Student: What surface of the target does this nanobody cover?

Tutor: It covers a patch on a DUF1840 domain-containing protein from Betaproteobacteria, made of a loop, a short strand and a helix bearing both acidic and nonpolar side chains. Nothing here is measured: the structures and outcomes all come from computation.

Student: The target's sequence is MAALVHFESRIGNLIMFRHHATQLLKIMGLSGEVPSAILPDEISVALSRAREHPSLKDSLKDENKPTNNDNNIDLNTRAKPLFDLLERAKSRNCEVMWR

The starting nanobody is QVQLQESGGGLVMTGGSLRLSCAVSGRTSDILTMAWFRQAPGKEREFVSGMSWNLPRTYSADSVKDRFTISRDKTKNTVYLQMNSLKPEDTAVYYCAASGLLIARFNQREKNFDYWGQGTQVTVSS

Predicted starting complex, target first:
Amino acid sequence: MAALVHFESRIGNLIMFRHHATQLLKIMGLSGEVPSAILPDEISVALSRAREHPSLKDSLKDENKPTNNDNNIDLNTRAKPLFDLLERAKSRNCEVMWR
Amino acid sequence: QVQLQESGGGLVMTGGSLRLSCAVSGRTSDILTMAWFRQAPGKEREFVSGMSWNLPRTYSADSVKDRFTISRDKTKNTVYLQMNSLKPEDTAVYYCAASGLLIARFNQREKNFDYWGQGTQVTVSS
Repeated sequence: MAALVHFESRIGNLIMFRHHATQLLKIMGLSGEVPSAILPDEISVALSRAREHPSLKDSLKDENKPTNNDNNIDLNTRAKPLFDLLERAKSRNCEVMWR
Repeated sequence: QVQLQESGGGLVMTGGSLRLSCAVSGRTSDILTMAWFRQAPGKEREFVSGMSWNLPRTYSADSVKDRFTISRDKTKNTVYLQMNSLKPEDTAVYYCAASGLLIARFNQREKNFDYWGQGTQVTVSS
């Protein structure tokens, strides 16, 4: 069994497999270490880095065009809940931590 | 590429002060984190103090947090380490380091930094 990573904040929690969490964290320009945290004023930079990352760039931009790449579909599906949590944390000025 | 060059090291008496400088050049838009590390003879390189490049946030190791202050002059692309109340155990080669990563305070480790200066010697005499 792969380990789980627990993203925790005062506005919501999210659990994902460690390999998926680490992949997304690195795409956001974070080290991927566990435990760690992101502060609300860092979230905009992290999401901007992720949006421009080659692994996600076309998937995030191409909502009106089907994708045939299973890796892009899987990564975009895994990314959405985490990015939604981070956007809410940014808007509420909340830190997000993971362990 | 990012280039880092330290200066300001030297010999100082216990209780004295020094200010180290790190000139930052190249593609500075890729930098998200800056830090100072140090390495005493026979020891591993250790984190001293760090800061976010674009945000007003700094971090320091517990052993120096009341004595050392990291800062930045955005107009000169220069990072400083103000070292006050120096002790003999502060004797080390001090390195400036940069990373393209957002690094949490408790994850300021050597492996997370890709760009390094050549180091500057600080010697604190009793």

Numbering runs sequentially along each chain, with no antibody scheme. Each candidate mutates the reference, the best binder so far, and is compared with it. What happens with arginine 57 to glutamine plus asparagine 107 to proline?

Tutor: Arg57, in CDR2, rests against target Leu39 and forms salt bridges with Asp41 and Glu42. Asn107, in CDR3, touches target Glu33 and hydrogen-bonds to Ser36 and the Pro35 backbone. The candidate ranks worse and is dropped. Its placement is uncertain, so lost charge pairing and lost hydrogen bonds are only possible causes.

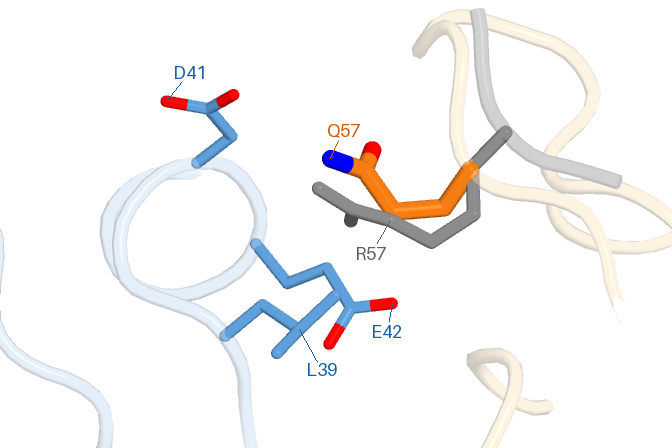
Arginine 57 to glutamine, with the old side chain gray, the new one orange, and target Leu39, Asp41 and Glu42 blue. Dashes in these pictures mark polar contacts in a single prediction; the discussion ignores those that don't recur across predictions.

Student: What about leucine 102 to isoleucine with asparagine 107 to glutamate?

Tutor: Leu102, in CDR3, bonds backbone to backbone with target Gly29 and lies against Leu30, Val45 and Ala46; Asn107 has the contacts just described. This pair ranks far better and becomes the reference. Ile102 keeps leucine's contacts and adds target Glu42, while Glu107 hydrogen-bonds to target Ser31 and Ser36 despite the nearby negative Glu33. Closer packing, the serine bonds or both may contribute.

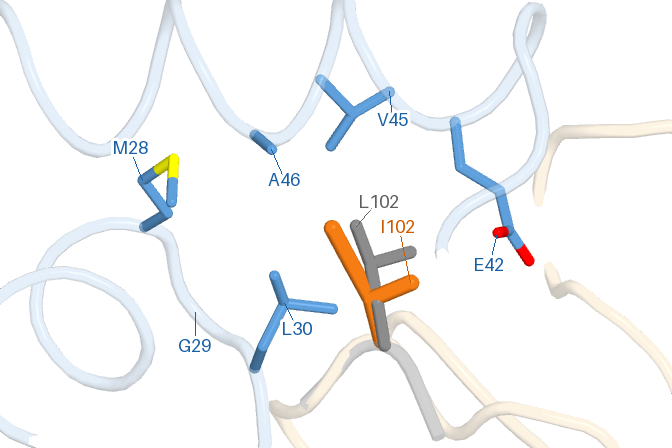
Leucine 102 to isoleucine, with target Gly29, Leu30, Glu42, Val45 and Ala46.

Student: And leucine 101 to valine?

Tutor: Leu101, in CDR3, lies on the target loop at Gly29 and Ser31. Valine is far inferior by the score. No reliable arrangement emerges; perhaps its shorter, branched shape fits the loop poorly.

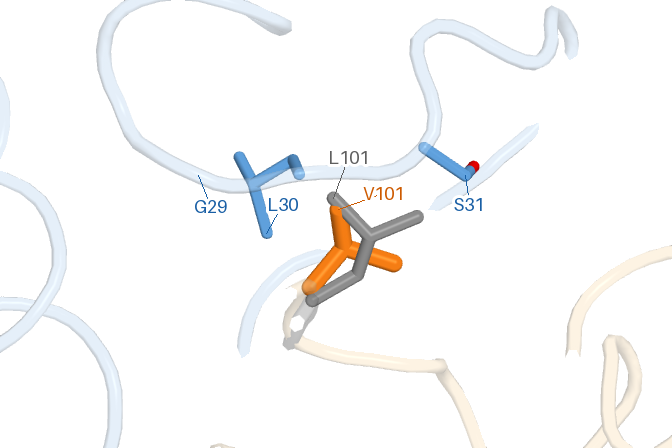
Leucine 101 to valine, with target Gly29, Leu30 and Ser31.

Student: How does leucine 32 to phenylalanine fare?

Tutor: Leu32, in CDR1, meets the target helix at Val45 and Arg49. The mutation ranks better and is kept. Phe32 contacts target Val45, and its broad ring may cover that nonpolar spot more fully.

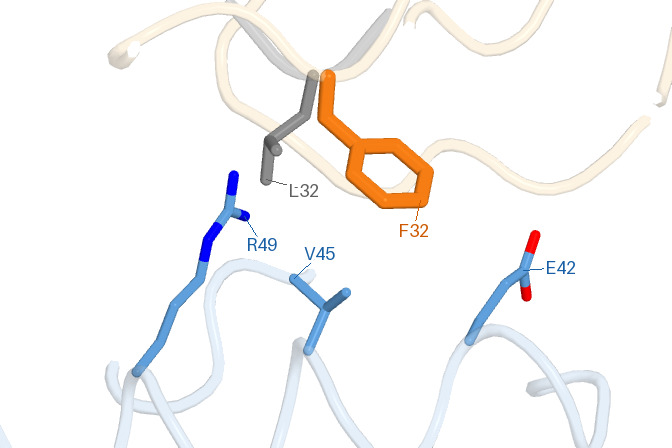
Leucine 32 to phenylalanine, with target Glu42, Val45 and Arg49.

Student: What does lysine 111 to arginine do?

Tutor: Lys111, in CDR3, forms a salt bridge with target Glu33. The ranking is essentially unchanged, so lysine stays. Arginine makes the same bridge, suggesting that either positive group serves.

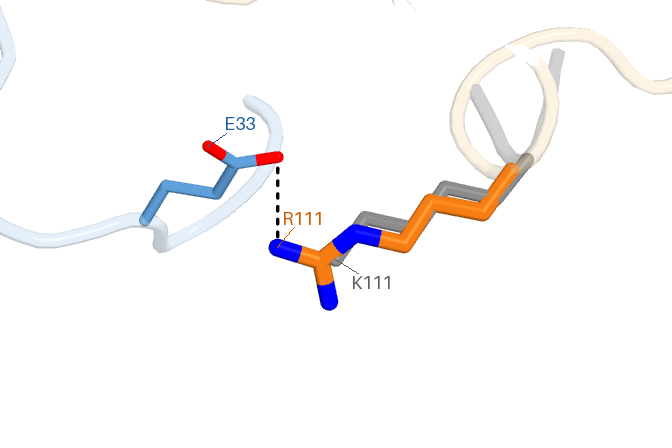
Lysine 111 to arginine, with target Glu33.

Student: And leucine 55 to isoleucine with glycine 100 to glutamine?

Tutor: Leu55, in CDR2, leans on target Asp41 and Glu42, and the backbone of Gly100, in CDR3, hydrogen-bonds to target Arg49. The pair is inferior by the score. Those contacts survive, although binder Phe106 leaves target Ser36. Replacing a flexible glycine might strain CDR3, but neither mutation can be blamed alone.

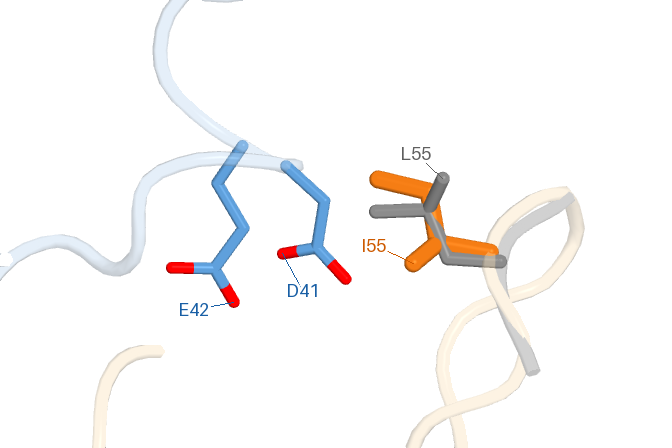
Leucine 55 to isoleucine, with target Asp41 and Glu42.

Student: What about asparagine 112 to histidine?

Tutor: Asn112, in CDR3, hydrogen-bonds to target Glu33. Histidine is superior by the score and joins the reference. It keeps the bond and also presses against Glu33, while binder Phe106 reaches target Ala37. The ring probably adds contact surface without sacrificing polar pairing.

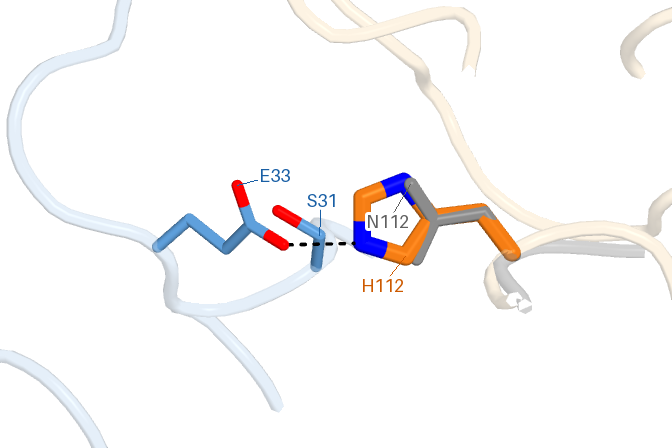
Asparagine 112 to histidine, with target Ser31 and Glu33.

Student: How about arginine 57 to tryptophan?

Tutor: Arg57 still touches target Leu39 and bridges to Asp41 and Glu42. With tryptophan, the design ranks worse. Trp57 retains target Leu39 and hydrogen-bonds to Glu42, but both salt bridges vanish. This acidic spot appears to prefer a positive partner.

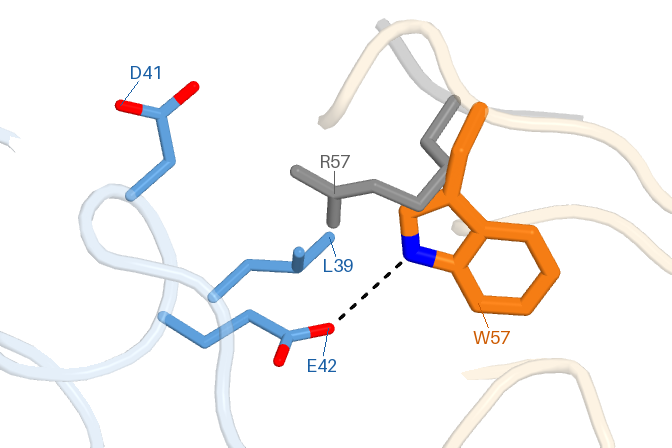
Arginine 57 to tryptophan, with target Leu39, Asp41 and Glu42.

Student: And glutamate 107 to isoleucine with arginine 109 to lysine?

Tutor: Glu107 bonds to target Ser31 and Ser36 beside Glu33, which pairs with binder Arg109 in CDR3. This candidate ranks far worse. Lys109 keeps that salt bridge, and binder Arg105 gains one with target Glu95, but Ile107 merely rests on Glu33. Losing the serine bonds is a plausible cause, though the two mutations are not separated.

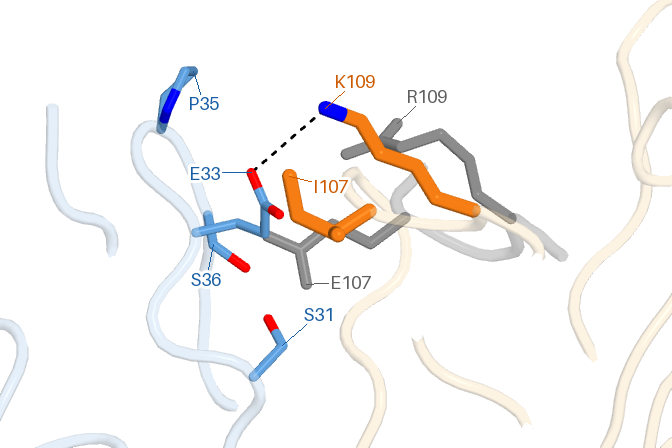
Glutamate 107 to isoleucine and arginine 109 to lysine, with target Ser31, Glu33, Pro35 and Ser36.

Student: What happens with leucine 101 to phenylalanine?

Tutor: In this reference, Leu101 contacts target Ser31. Phenylalanine ranks far worse, and the complex cannot be modelled with confidence. Since the smaller valine also suffers, the position seems to need leucine's shape as well as its nonpolar character.

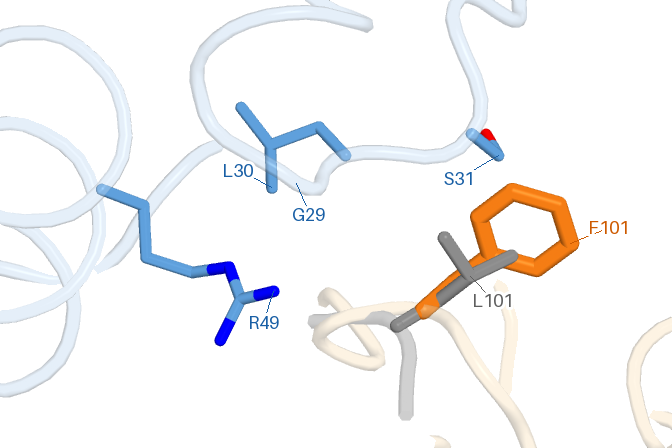
Leucine 101 to phenylalanine, with target Gly29, Leu30, Ser31 and Arg49.

Student: And isoleucine 103 to leucine?

Tutor: Ile103, in CDR3, has no consistent contact with the target. Leucine ranks better and is carried forward. It only grazes target Ser31, and binder Leu101, Phe106 and Glu107 each lose some packing, so the contacts do not explain the gain.

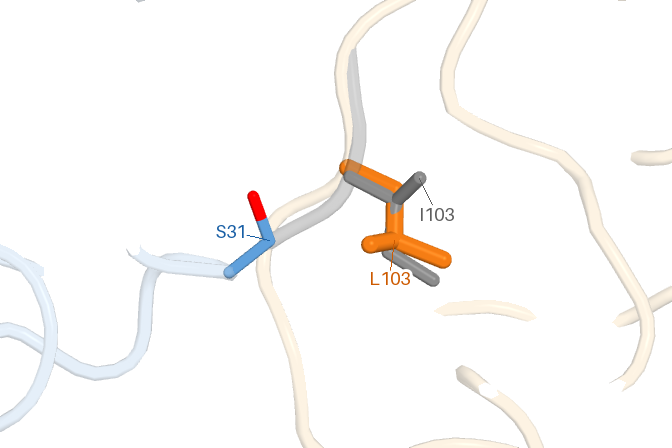
Isoleucine 103 to leucine, with target Ser31.

Student: What about isoleucine 102 to leucine, the starting residue?

Tutor: Ile102 holds target Gly29 through its backbone and nestles among Leu30, Glu42, Val45 and Ala46. By the score, the reversal is far inferior. Leucine keeps everything except target Glu42. This isolates position 102, and suggests that isoleucine's branching near the backbone fits the helix more snugly.

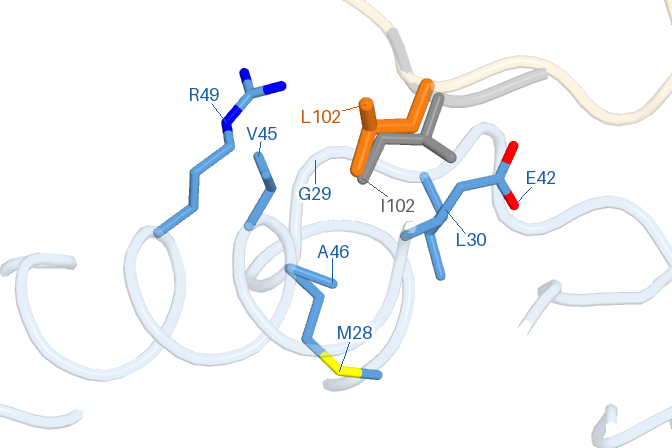
Isoleucine 102 to leucine, with target Gly29, Leu30, Glu42, Val45 and Ala46.

Student: And isoleucine 102 to proline?

Tutor: The same packing and bond to target Gly29 are in play. Proline ranks far worse, with no dependable placement. It lacks a backbone amide hydrogen and restricts the chain, so it may disrupt both.

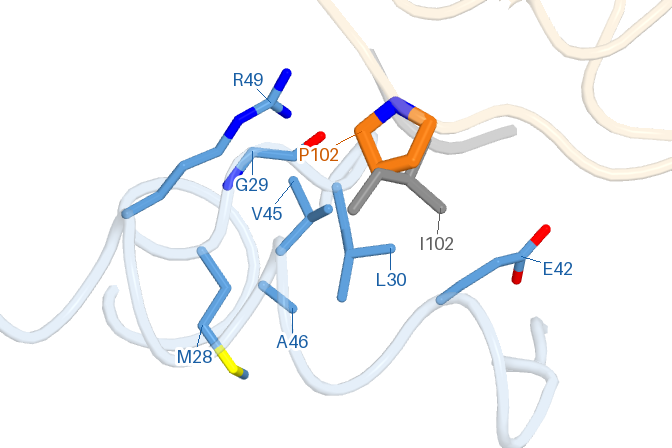
Isoleucine 102 to proline, laid onto the reference's pose, with target Gly29, Leu30, Glu42 and Val45.

Student: How does phenylalanine 106 to lysine do?

Tutor: Phe106, in CDR3, covers target Pro35 and Ser36. The candidate ranks about level with the reference, which stays. Lys106 finds no lasting target partner, so the ring's contacts apparently contribute little.

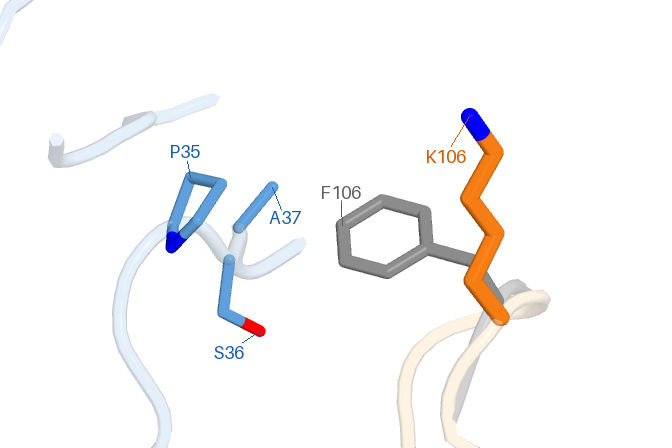
Phenylalanine 106 to lysine, with target Pro35, Ser36 and Ala37.

Student: What about alanine 104 to phenylalanine?

Tutor: Ala104, in CDR3, just brushes the target strand at Ser36 and Ala37. The mutation is inferior by the score. Phe104 does settle against target Ala37 and Leu39, but accommodating its bulk may cost more than those contacts return.

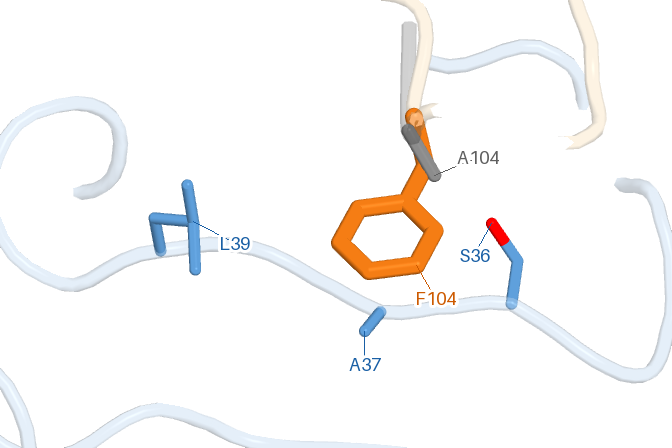
Alanine 104 to phenylalanine, with target Ser36, Ala37 and Leu39.

Student: And alanine 104 to glycine?

Tutor: This removes the methyl group near target Ser36 and Ala37. It ranks worse too. Gly104 keeps no regular contact, binder Phe106 leaves target Ser36, and binder Lys111 loses its bridge to target Glu33. Glycine may loosen CDR3, whereas alanine may steady it without crowding.

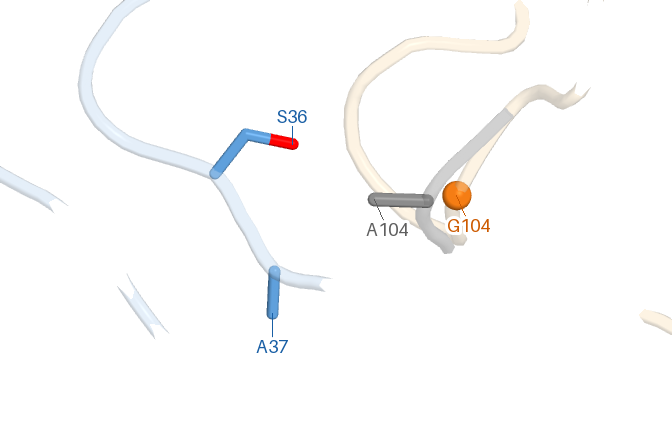
Alanine 104 to glycine, with target Ser36 and Ala37.

Student: Which design comes out on top?

Tutor: The one combining leucine 32 to phenylalanine, leucine 102 to isoleucine, isoleucine 103 to leucine, asparagine 107 to glutamate and asparagine 112 to histidine. It ranks far better than the start, and its interface is predicted with confidence.

Its sequence is QVQLQESGGGLVMTGGSLRLSCAVSGRTSDIFTMAWFRQAPGKEREFVSGMSWNLPRTYSADSVKDRFTISRDKTKNTVYLQMNSLKPEDTAVYYCAASGLILARFEQREKHFDYWGQGTQVTVSS

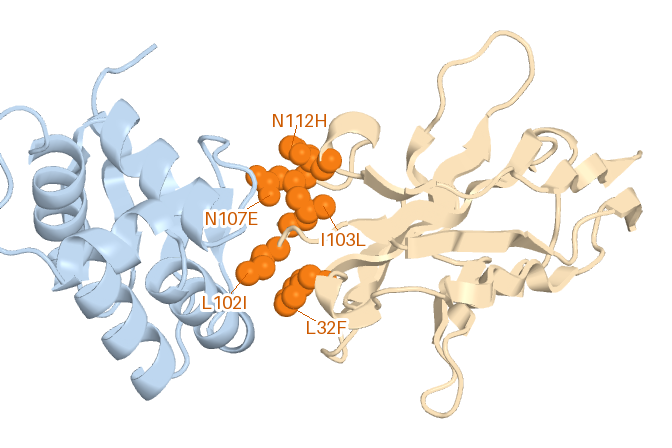
The whole final complex, with the target pale blue, the binder pale orange and side chains that differ from the start as orange spheres.

Student: So what does this target want from a binder?

Tutor: The predictions favor a closely fitted CDR3. Ile102 bonds to the backbone of target Gly29 and fits between loop and helix, flanked by leucines at 101 and 103, with a small alanine at 104. Along the target helix, they favor binder Phe32 over Val45, positive Arg57 at Asp41 and Glu42, and keeping Leu55 and Gly100, though those two change only together.

On the polar side, they favor a hydrogen-bonding residue such as Glu107 facing target Ser31 and Ser36, with binder Arg109, Lys111 and His112 around target Glu33. Binder position 111 tolerates arginine, and 106 tolerates lysine. The predictions disfavor leucine or proline at 102, resizing 101 or 104, removing the charge at 57 and, less certainly, a nonpolar side chain at 107.